# Fitting a minibinder to a sialyltransferase

The starting design was a 75-residue minibinder that laid a helix and two strands against a fish enzyme, CMP-N-acetylneuraminate-beta-galactosamide-alpha-2,3-sialyltransferase 2 from Percomorphaceae. All structures and binding changes described here were computed predictions, not observations.

Target sequence: GLQAEKRNFDSYSTTVNTLFKMFPTQSILIEPSPGHCRTCAVVGNSGNLLGSHYGPLIDFNDVIIRMNNGPTKGYEADVGKRTTHHIVYPESASDLDNTTHLVLVPFKIQDLEWLIKALTTGFFGTSYMPVKSKIKANKDLVMVVNPAFMRYVHDTWLEKKGRYPSTGFMTLVIALHICDEVHVFGYGADKDGNWSHYLEKLQDRKLKTGVHPGGHEYSIIQQLAEQQKTQVLYWMVIICQH

Starting binder: MKKKRYFVNIFVSSDPEKPNFEIHLKIREAFREIVKKGDDPEEIKKKAKKAAEKILKENGVKVKIKVEVSEFTID

Folding the sequences together gives this model.
């Protein structure tokens, strides 16, 4: 995103033009139905989902947005089994079925090139960790988060702190923009205060914040969720349109 | 035009392993209606808390709830 603004305009422009030809832009902005309250479930990867039995509650929403390496197989009772949108970057991507939207959050120009090649001829570039050369996804359901929207999130929601938003924070802000109600699951610490994923063992008691403004993002998430040291397994945001 | 937004949070701490789906749906519907009618965040908070407590009591659920309402703009 922020780093995609390099001076090599011709290479960037060629990549963007190829993306527009491959992925229709009209699916990016879904106008809400005036008579229907569109609900989002935003499902993070926190271990606080284990044993929650929130699966049916998550599945009841119109839009179900998952992120990164958040699988449903084997966890359905706790995390649900429906997915409408899966938000990824190249290093976290995996095969999706033909009804799931693949939503790329591009942190760099290479991420855009990866998407094009991974769905066609194969990507053979290098990254800081292994990426899949090819993935299976329905090309008609592929979306790319606009770098301008990422900049907006950084400038407005993160007050220009850090380099760029995390995938989790981007997901939350996206949901707040496309849904009338946002129901948030799996963001936050478990009952012991551990900030771990339900797929992973207890790796880290702190939010991983490398190049992201993690402490600031966490503070904003806490304000939105009123997270406590005790169990906060589920919270909702209801958006009033006046 | 700017959209006014309200944040409504429910903190439930009693038995997270057995969430009652029907109770959650009743509370969501009540909150949606309260937010649609309300302009004042403090009035929305009071009404939402009262509605949630009533629904929980009527269904025999003993939980600790916390309702917070904040106003923010989404552009």
């Amino acid at each position: 995103g922020l780093q995609a603004e390099k001076r090599n305009f011709d290479s960037y422009s060629t990549t963007v033009n190829t993306l527009f030809k491959m992925f229709p832009t009209q699916s990016i902005l879904i106008e809400p139905s005036p008579g229907h309250c569109r609900t989002c479930a935003v499902v993070g990867n926190s271990g606080n989902l284990l044993g929650s039995h929130y699966g049916p509650l998550i599945d009841f929403n119109d839009v179900i947005i998952r992120m990164n390496n958040g699988p449903t197989k084997g966890y359905e009772a706790d995390v649900g089994k429906r997915t409408t949108h899966h938000i990824v970057y190249p290093e976290s991507a995996s095969d999706l079925d033909n009804t799931t939207h693949l939503v790329l959050v591009p942190f760099k120009i290479q991420d855009l090139e990866w998407l094009i090649k991974a769905l066609t001829t194969g990507f053979f570039g290098t990254s800081y960790m292994p990426v899949k050369s090819k993935i299976k996804a329905n090309k008609d359901l592929v979306m790319v988060v606009n770098p301008a929207f990422m900049r907006y999130v950084h400038d407005t929601w993160l007050e220009k702190k850090g380099r760029y938003p995390s995938t989790g924070f981007m997901t939350l802000v996206i949901a707040l923009h496309i849904c009338d109600e946002v129901h948030v699951f799996g963001y936050g610490a478990d009952k012991d205060g551990n900030w771990s994923h339900y797929l992973e063992k207890l790796q880290d008691r702190k939010l991983k914040t490398g190049v992201h403004p993690g402490g600031h993002e966490y503070s904003i998430i806490q304000q939105l969720a009123e997270q406590q040291k005790t169990q906060v397994l589920y919270w909702m945001v209801i958006i009033c349109q006046h | 035009m700017k959209k006014k937004r309200y944040f409504v949070n429910i903190f439930v701490s009693s038995d997270p392993e057995k969430p009652n789906f029907e109770i959650h749906l009743k509370i969501r519907e009540a909150f949606r209606e309260i937010v649609k009618k309300g302009d004042d965040p403090e009035e929305i908070k009071k009404k939402a808390k009262k509605a949630a407590e009533k629904i929980l009591k009527e269904n025999g659920v003993k939980v600790k709830i916390k309702v917070e309402v904040s106003e923010f703009t989404i552009d």

Along the binder's first helix, F21, H24 and L25 covered a hydrophobic patch formed by target P56, L57 and F60. Binder R28 hydrogen-bonded to target N61 and H183, and binder R32 formed a salt bridge with target E181. The first strand ran beside the target's C-terminal segment, while binder F72 and I74 leaned on target W157.

Each round applied swaps to the template, meaning the best design up to that point. Swaps always name binder positions.

## 1. K3L, V8E and F72L

With K3L, V8E and F72L, the binder was predicted to fall far short of the template, which was kept. No reliable pose emerged, so the new contacts were unknown. Binder K3 had rested on target Q241, and binder F72 on target W157. V8E may have put a poorly solvated charge beside target M236, V237 and I238, but no swap could be singled out.

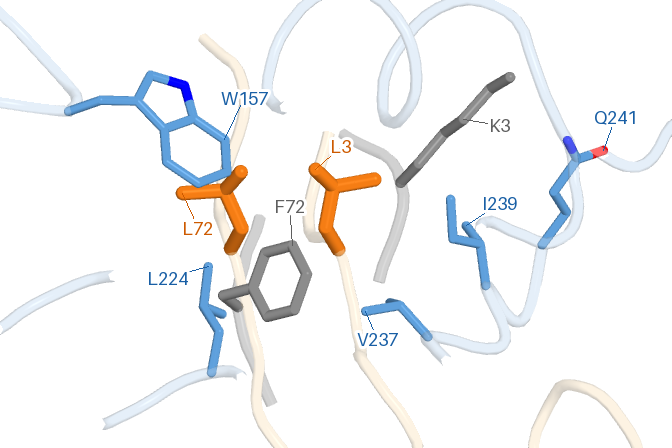
K3L and F72L, overlaid on the earlier pose, with old side chains gray, new ones orange, and target residues including W157 and Q241 blue. The close-ups each come from a single predicted structure, whose polar contacts are dashed; some don't hold up in repeat predictions, and the text doesn't count them.

## 2. F11I and G38N

For the F11I and G38N variant, predicted affinity rose, and it became the template. The phenylalanine had lacked a steady partner, whereas the isoleucine settled against target V232. Binder position 38 only grazed target H242, before and after. A compact, branched side chain plausibly fitted the valine better, though the swaps were not tested apart.

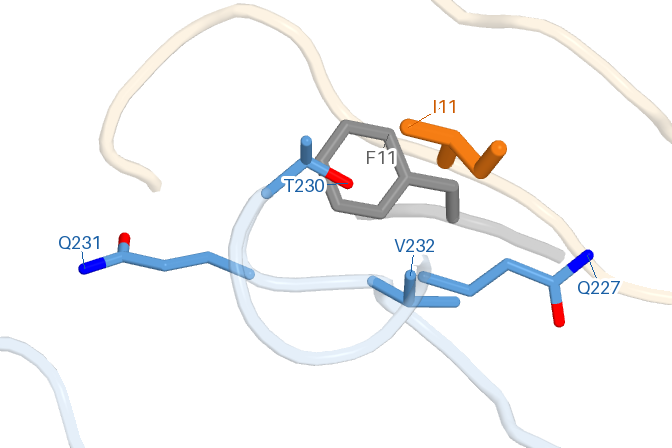
F11I beside target T230, Q231 and V232.

## 3. Y6F and H24R

According to the model, Y6F and H24R probably left affinity unchanged, and neither was retained. Binder position 6 exchanged target C240 for Q241 and a backbone hydrogen bond to target I239. The arginine kept the histidine's contact with target L57 and met Y54 and W235 instead of Y234. Binder S70 gained a hydrogen bond to target Q223, but binder P19 and F72 lost target Y54 and W157, respectively. Gains and losses may have cancelled.

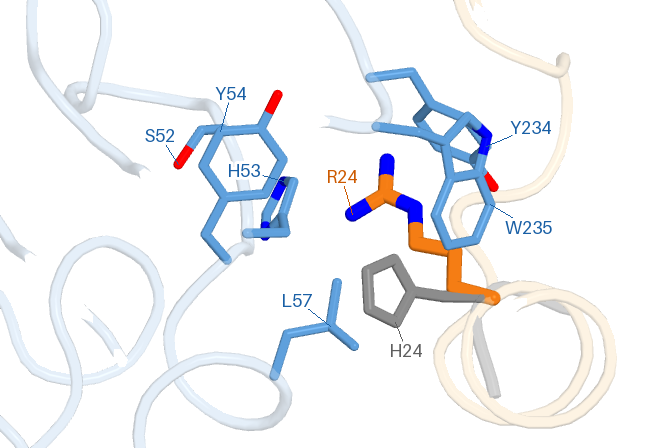
H24R among target Y54, L57, Y234 and W235.

## 4. K4E, F21L and E68K

The predicted effect of K4E, F21L and E68K on binding was strongly unfavorable, and the template stood. The leucine still met target P56 and L57 but no longer reached F60. E68K traded a hydrogen bond to target Q227 for contact with E226, while binder position 4 stayed peripheral. With two charges reversed at once, the missing ring could not be assigned the blame.

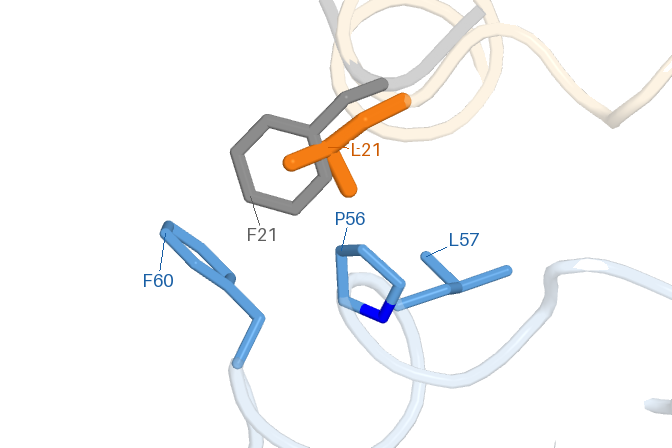
F21L facing target P56, L57 and F60.

## 5. K3H, H24F and D75V

With K3H, H24F and D75V, modelled binding came out weaker, and the swaps were dropped. H24F preserved contact with target L57 and moved from target Y234 to L233, while removing a side chain capable of hydrogen bonding. Binder positions 3 and 75 had little contact in either version. These modest differences did not explain the decline.

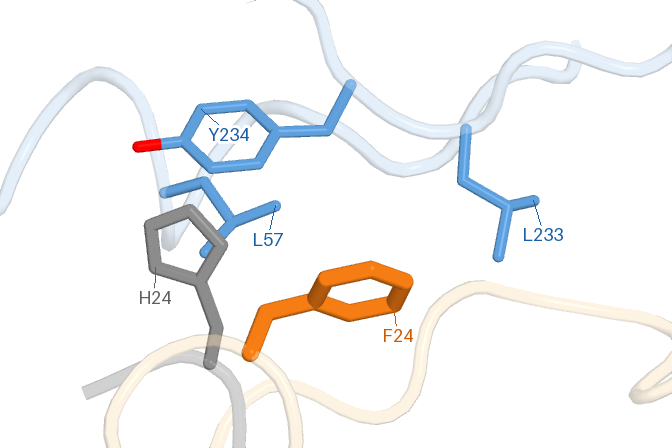
H24F near target L57, L233 and Y234.

## 6. Y6W, S14Q and L25F

The Y6W, S14Q and L25F combination seemed to hurt predicted binding and was set aside. The tryptophan lost the tyrosine's contact with target C240, and the glutamine merely brushed target S52. L25F added target L57 to its contact with F60, but binder P19 left target Y54. The extra bulk may have been hard to accommodate.

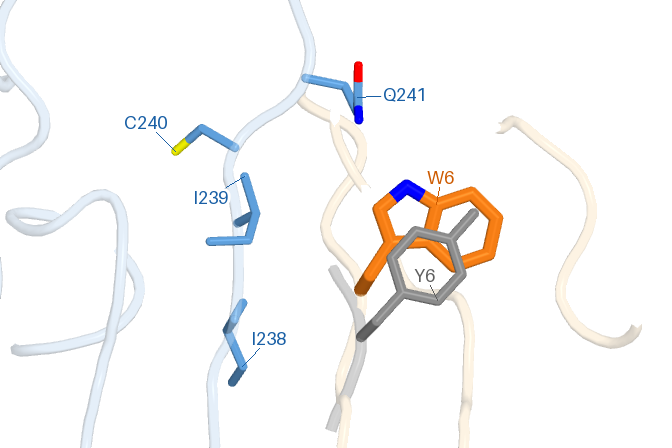
Y6W alongside target I238, I239, C240 and Q241.

## 7. R5F and F7A

Carrying R5F and F7A, the binder was predicted to outperform the template and replaced it. R5F gave up a hydrogen bond to the backbone of target L176, but the ring nestled against target L176, I238 and I239, a suitably nonpolar cluster. F7A reduced contact with target V237 to a light touch, and binder K3 gained a hydrogen bond to the backbone of target H177. Moving bulk along the strand may have seated it better, with credit belonging to the pair.

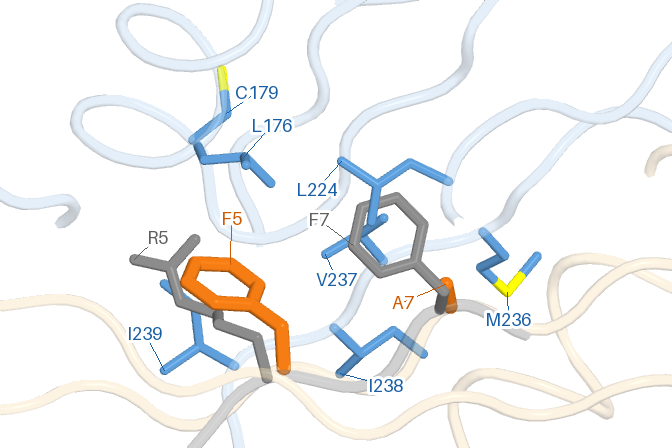
R5F and F7A with target L176, V237, I238 and I239.

## 8. N9V, V12I and F21L

For N9V, V12I and F21L, computed affinity stayed level, and the template remained. In a shifted pose, the new valine met target I220 and M236, while binder I10 and I12 formed backbone hydrogen bonds with target W235 and L233. Possibly offsetting this, F21L gave up target P56, and binder P19 and H24 lost target S52 and L233.

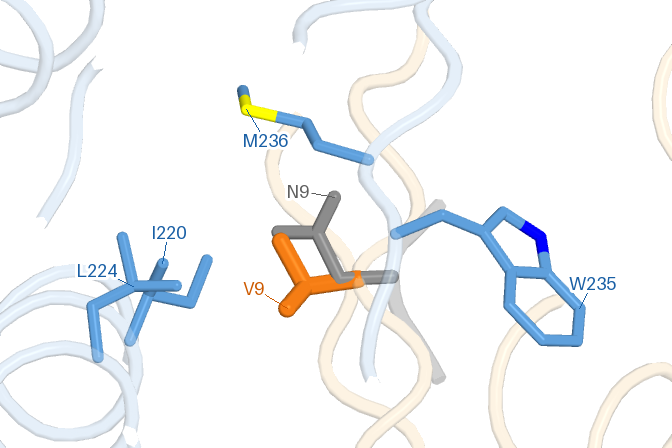
N9V near target I220, W235 and M236, with the old binder overlaid on the new pose.

## 9. V8T and N9L

V8T and N9L had an unfavorable predicted effect on binding and were discarded. The threonine gained a backbone hydrogen bond with target V237, while the leucine, like the asparagine, made only glancing contact. The pose shifted, separating binder P19, H24 and R32 from their respective packing partners, target S52, L233 and E181. The strand's gain may have cost too much around the helix.

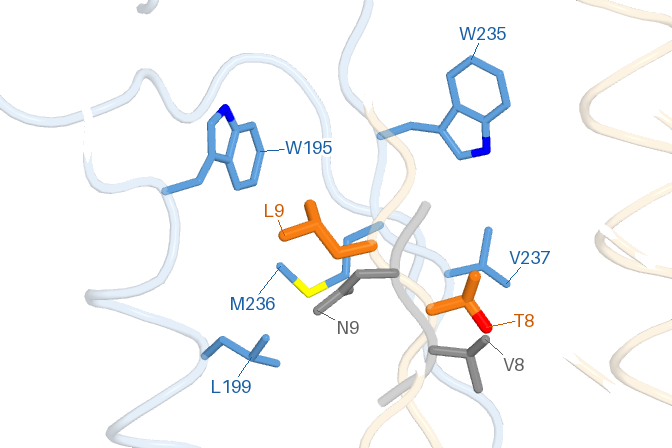
V8T and N9L near target W235, M236 and V237, with the old binder overlaid on the new pose.

## 10. K4L, F5L and Y6L

With K4L, F5L and Y6L, predicted binding came out weaker, leaving the template in place. The pose moved, and binder position 5 left the cluster of target L176, I238 and I239 for C240. A backbone hydrogen bond from binder K4 to target C240 gave way to one from binder L6 to target I238. Binder K3 lost its bond to target H177 and binder I74 left target W157, suggesting that the run of leucines seated poorly.

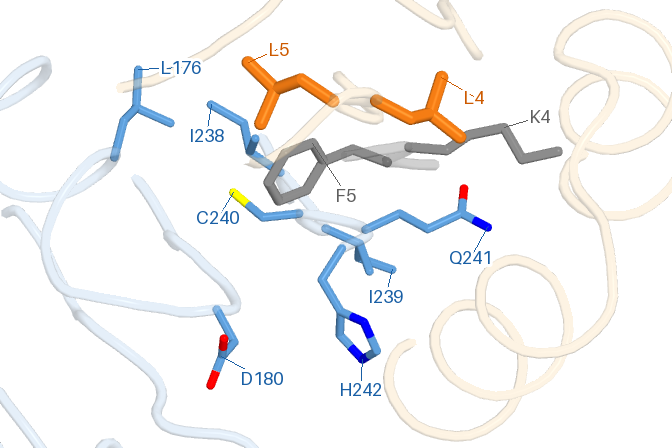
K4L and F5L beside target L176, I238, I239 and C240.

## 11. F5K and I10L

F5K and I10L seemed to do nothing to predicted binding and were not adopted. The lysine only skimmed target L176, C240 and Q241, and the leucine found no steady partner. The pose shifted, and binder K3 again lost its bond to target H177. The contacts did not explain this tolerance, which cautioned against treating binder F5 as indispensable.

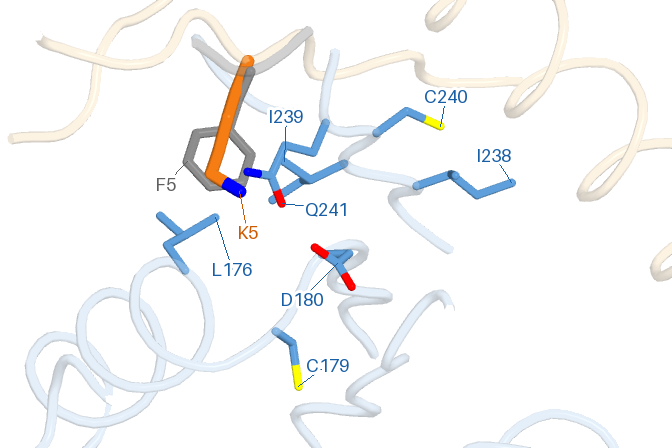
F5K near target L176, D180, I239 and C240.

## 12. Y6Q, F31E and R32L

With Y6Q, F31E and R32L, the binder was predicted to underperform the template by a wide margin and was rejected. It had no dependable pose. R32L removed the charge that had paired with target E181. Binder F31 had made no steady target contact, so a glutamate there may instead have disturbed the binder's own fold. Neither effect was separable from that of Y6Q.

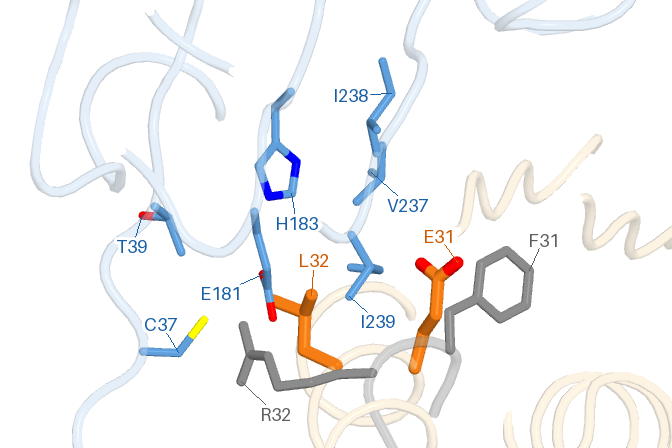
F31E and R32L with target C37, E181 and H183.

## 13. K3R, F72I and T73I

For K3R, F72I and T73I, predicted affinity rose, giving a new template. The lysine had bonded to the backbone of target H177; the arginine reached the backbones of target L176, H177 and C179 and formed a salt bridge with D180. A guanidinium group donates hydrogen bonds in several directions, which plausibly suited this helix end. F72I restored contact with target W157 and may also have contributed, while binder position 73 stayed off the interface.

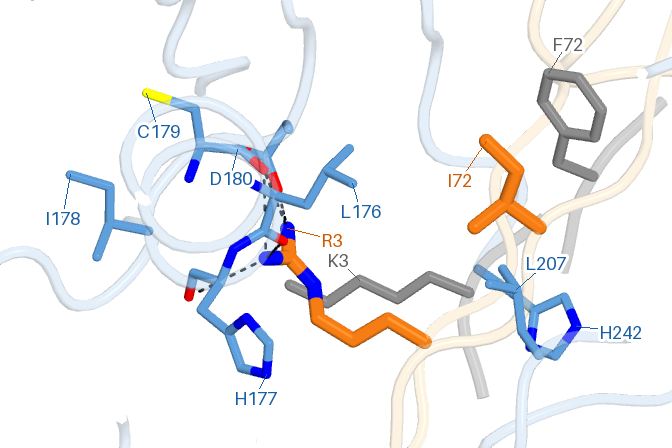
K3R and F72I with target L176, H177, C179 and D180.

## 14. I10P, P19V and D75P

According to the model, I10P, P19V and D75P probably boosted affinity, and all were carried forward. Binder P10 lay against target L233 and W235, where isoleucine had made only light contact. Binder P75 met target Y152, T156 and W157, whereas aspartate had just brushed Y152. Proline rings sit well on aromatic faces, and these gains may have outweighed P19V's loss of target S52, H53 and Y54.

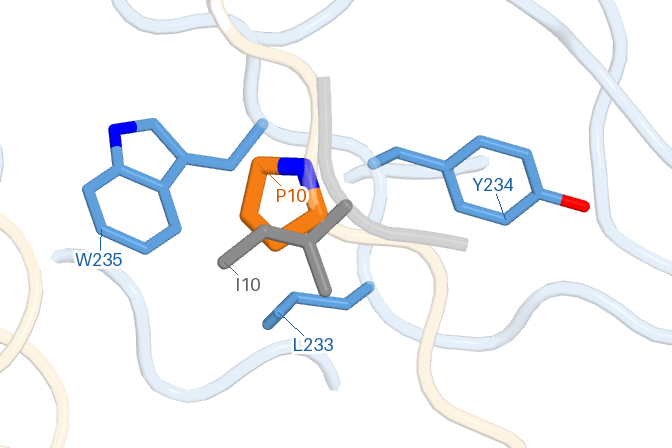
I10P beside target L233, Y234 and W235.

## 15. A7I, I11D and I72H

A7I, I11D and I72H had no net predicted effect on binding, and the template was kept. As the pose shifted, binder I7 reached target I220, Q223 and W235 in place of M236. The aspartate lost target Q231, and the histidine left target W157 for S219. Binder R3 lost its salt bridge and part of its hydrogen bonding, perhaps balanced by new contacts from binder K4 to target C240 and binder F5 to target W157.

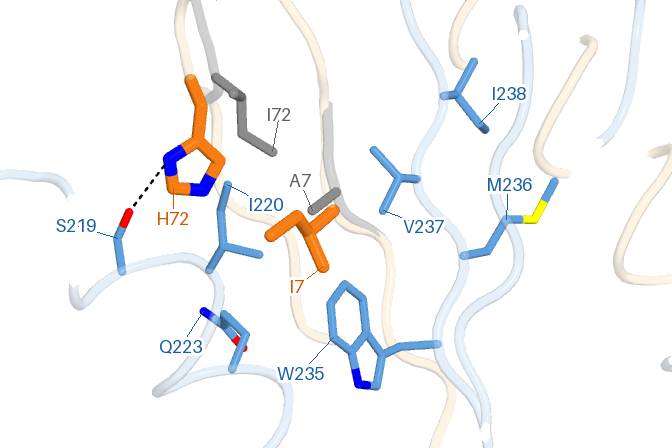
A7I and I72H near target S219, I220, Q223 and W235.

## 16. V8I and S14A

With V8I and S14A, computed binding came out about equal to the template's, and neither was kept. Binder position 8 retained its backbone hydrogen bond to target V237, an interaction open to either side chain. In a shifted pose, the alanine gained a backbone bond to target Q231, but binder P75 lost target W157, apparently an even trade.

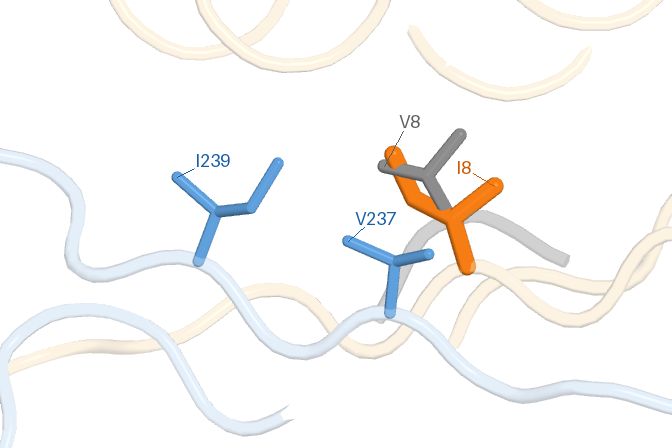
V8I next to target V237 and I239.

## 17. V12I and P41V

V12I and P41V seemed to make no difference to predicted binding, so the template stood. Binder V12 had formed a backbone hydrogen bond with target V232 and rested on L233, whereas the isoleucine only grazed V232. Binder position 41 stayed away from the target. The contacts did not show why the loss was tolerated.

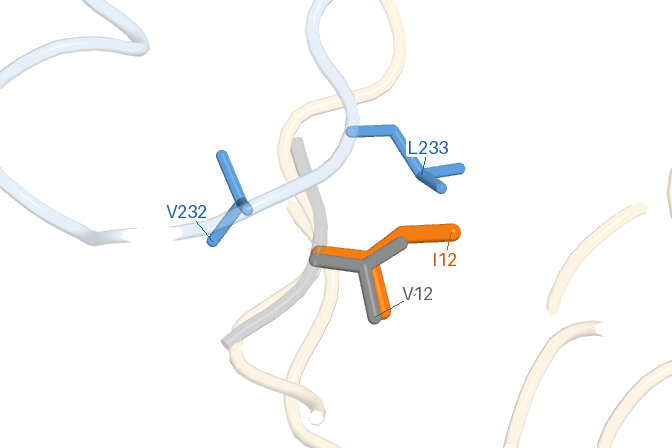
V12I beside target V232 and L233.

## 18. N9Q and F21L

With N9Q and F21L, the binder was predicted to perform like the template, which it did not replace. The longer amide made firmer contact with target M236, and binder A7 picked up target I238. The leucine lost target F60, as in round 4, suggesting that this loss alone had not caused that round's steep decline.

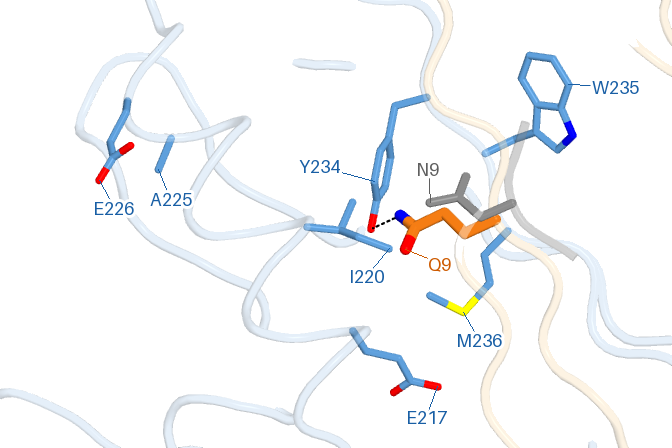
N9Q near target Y234, W235 and M236.

## The resulting design and what the target favored

The best design came from round 14 and was predicted to bind far better than the start. It carried K3R, R5F, F7A, I10P, F11I, P19V, G38N, F72I, T73I and D75P.

Final binder: MKRKFYAVNPIVSSDPEKVNFEIHLKIREAFREIVKKNDDPEEIKKKAKKAAEKILKENGVKVKIKVEVSEIIIP

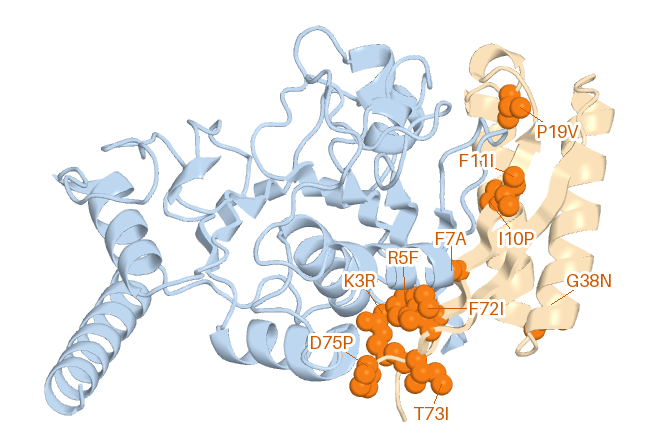
The whole final complex, with the target pale blue, the binder pale orange, and side chains that differ from the start as orange spheres.

The predictions favored a binder strand paired with the target's C-terminal segment through backbone hydrogen bonds at binder positions 4, 6, 8 and 12. Nonpolar side chains filled in around them: binder F5 against target L176, I238 and I239, binder P10 against target L233 and W235, and a branched residue at binder position 11. At the ends of the chain, they favored arginine at binder position 3 for the backbone near target H177 and the charge of D180, and nonpolar binder I72, I74 and P75 around target W157. Since swaps came in groups, these preferences described combinations.

On the helix, the favored designs kept binder F21, H24 and L25 over the patch at target P56, L57 and F60, although leucine at position 21 was tolerated in some combinations. They also kept binder R28 and R32, which supplied positive charge opposite target E181.

The predictions most strongly disfavored combinations that put glutamate at hydrophobic binder position 8 or 31, removed binder R32, or reversed the charges at binder positions 4 and 68. They also went against sets with larger rings at binder positions 6, 24 or 25, or leucines throughout positions 4 to 6. An added backbone bond brought no predicted benefit when the binder shifted and gave up contacts elsewhere.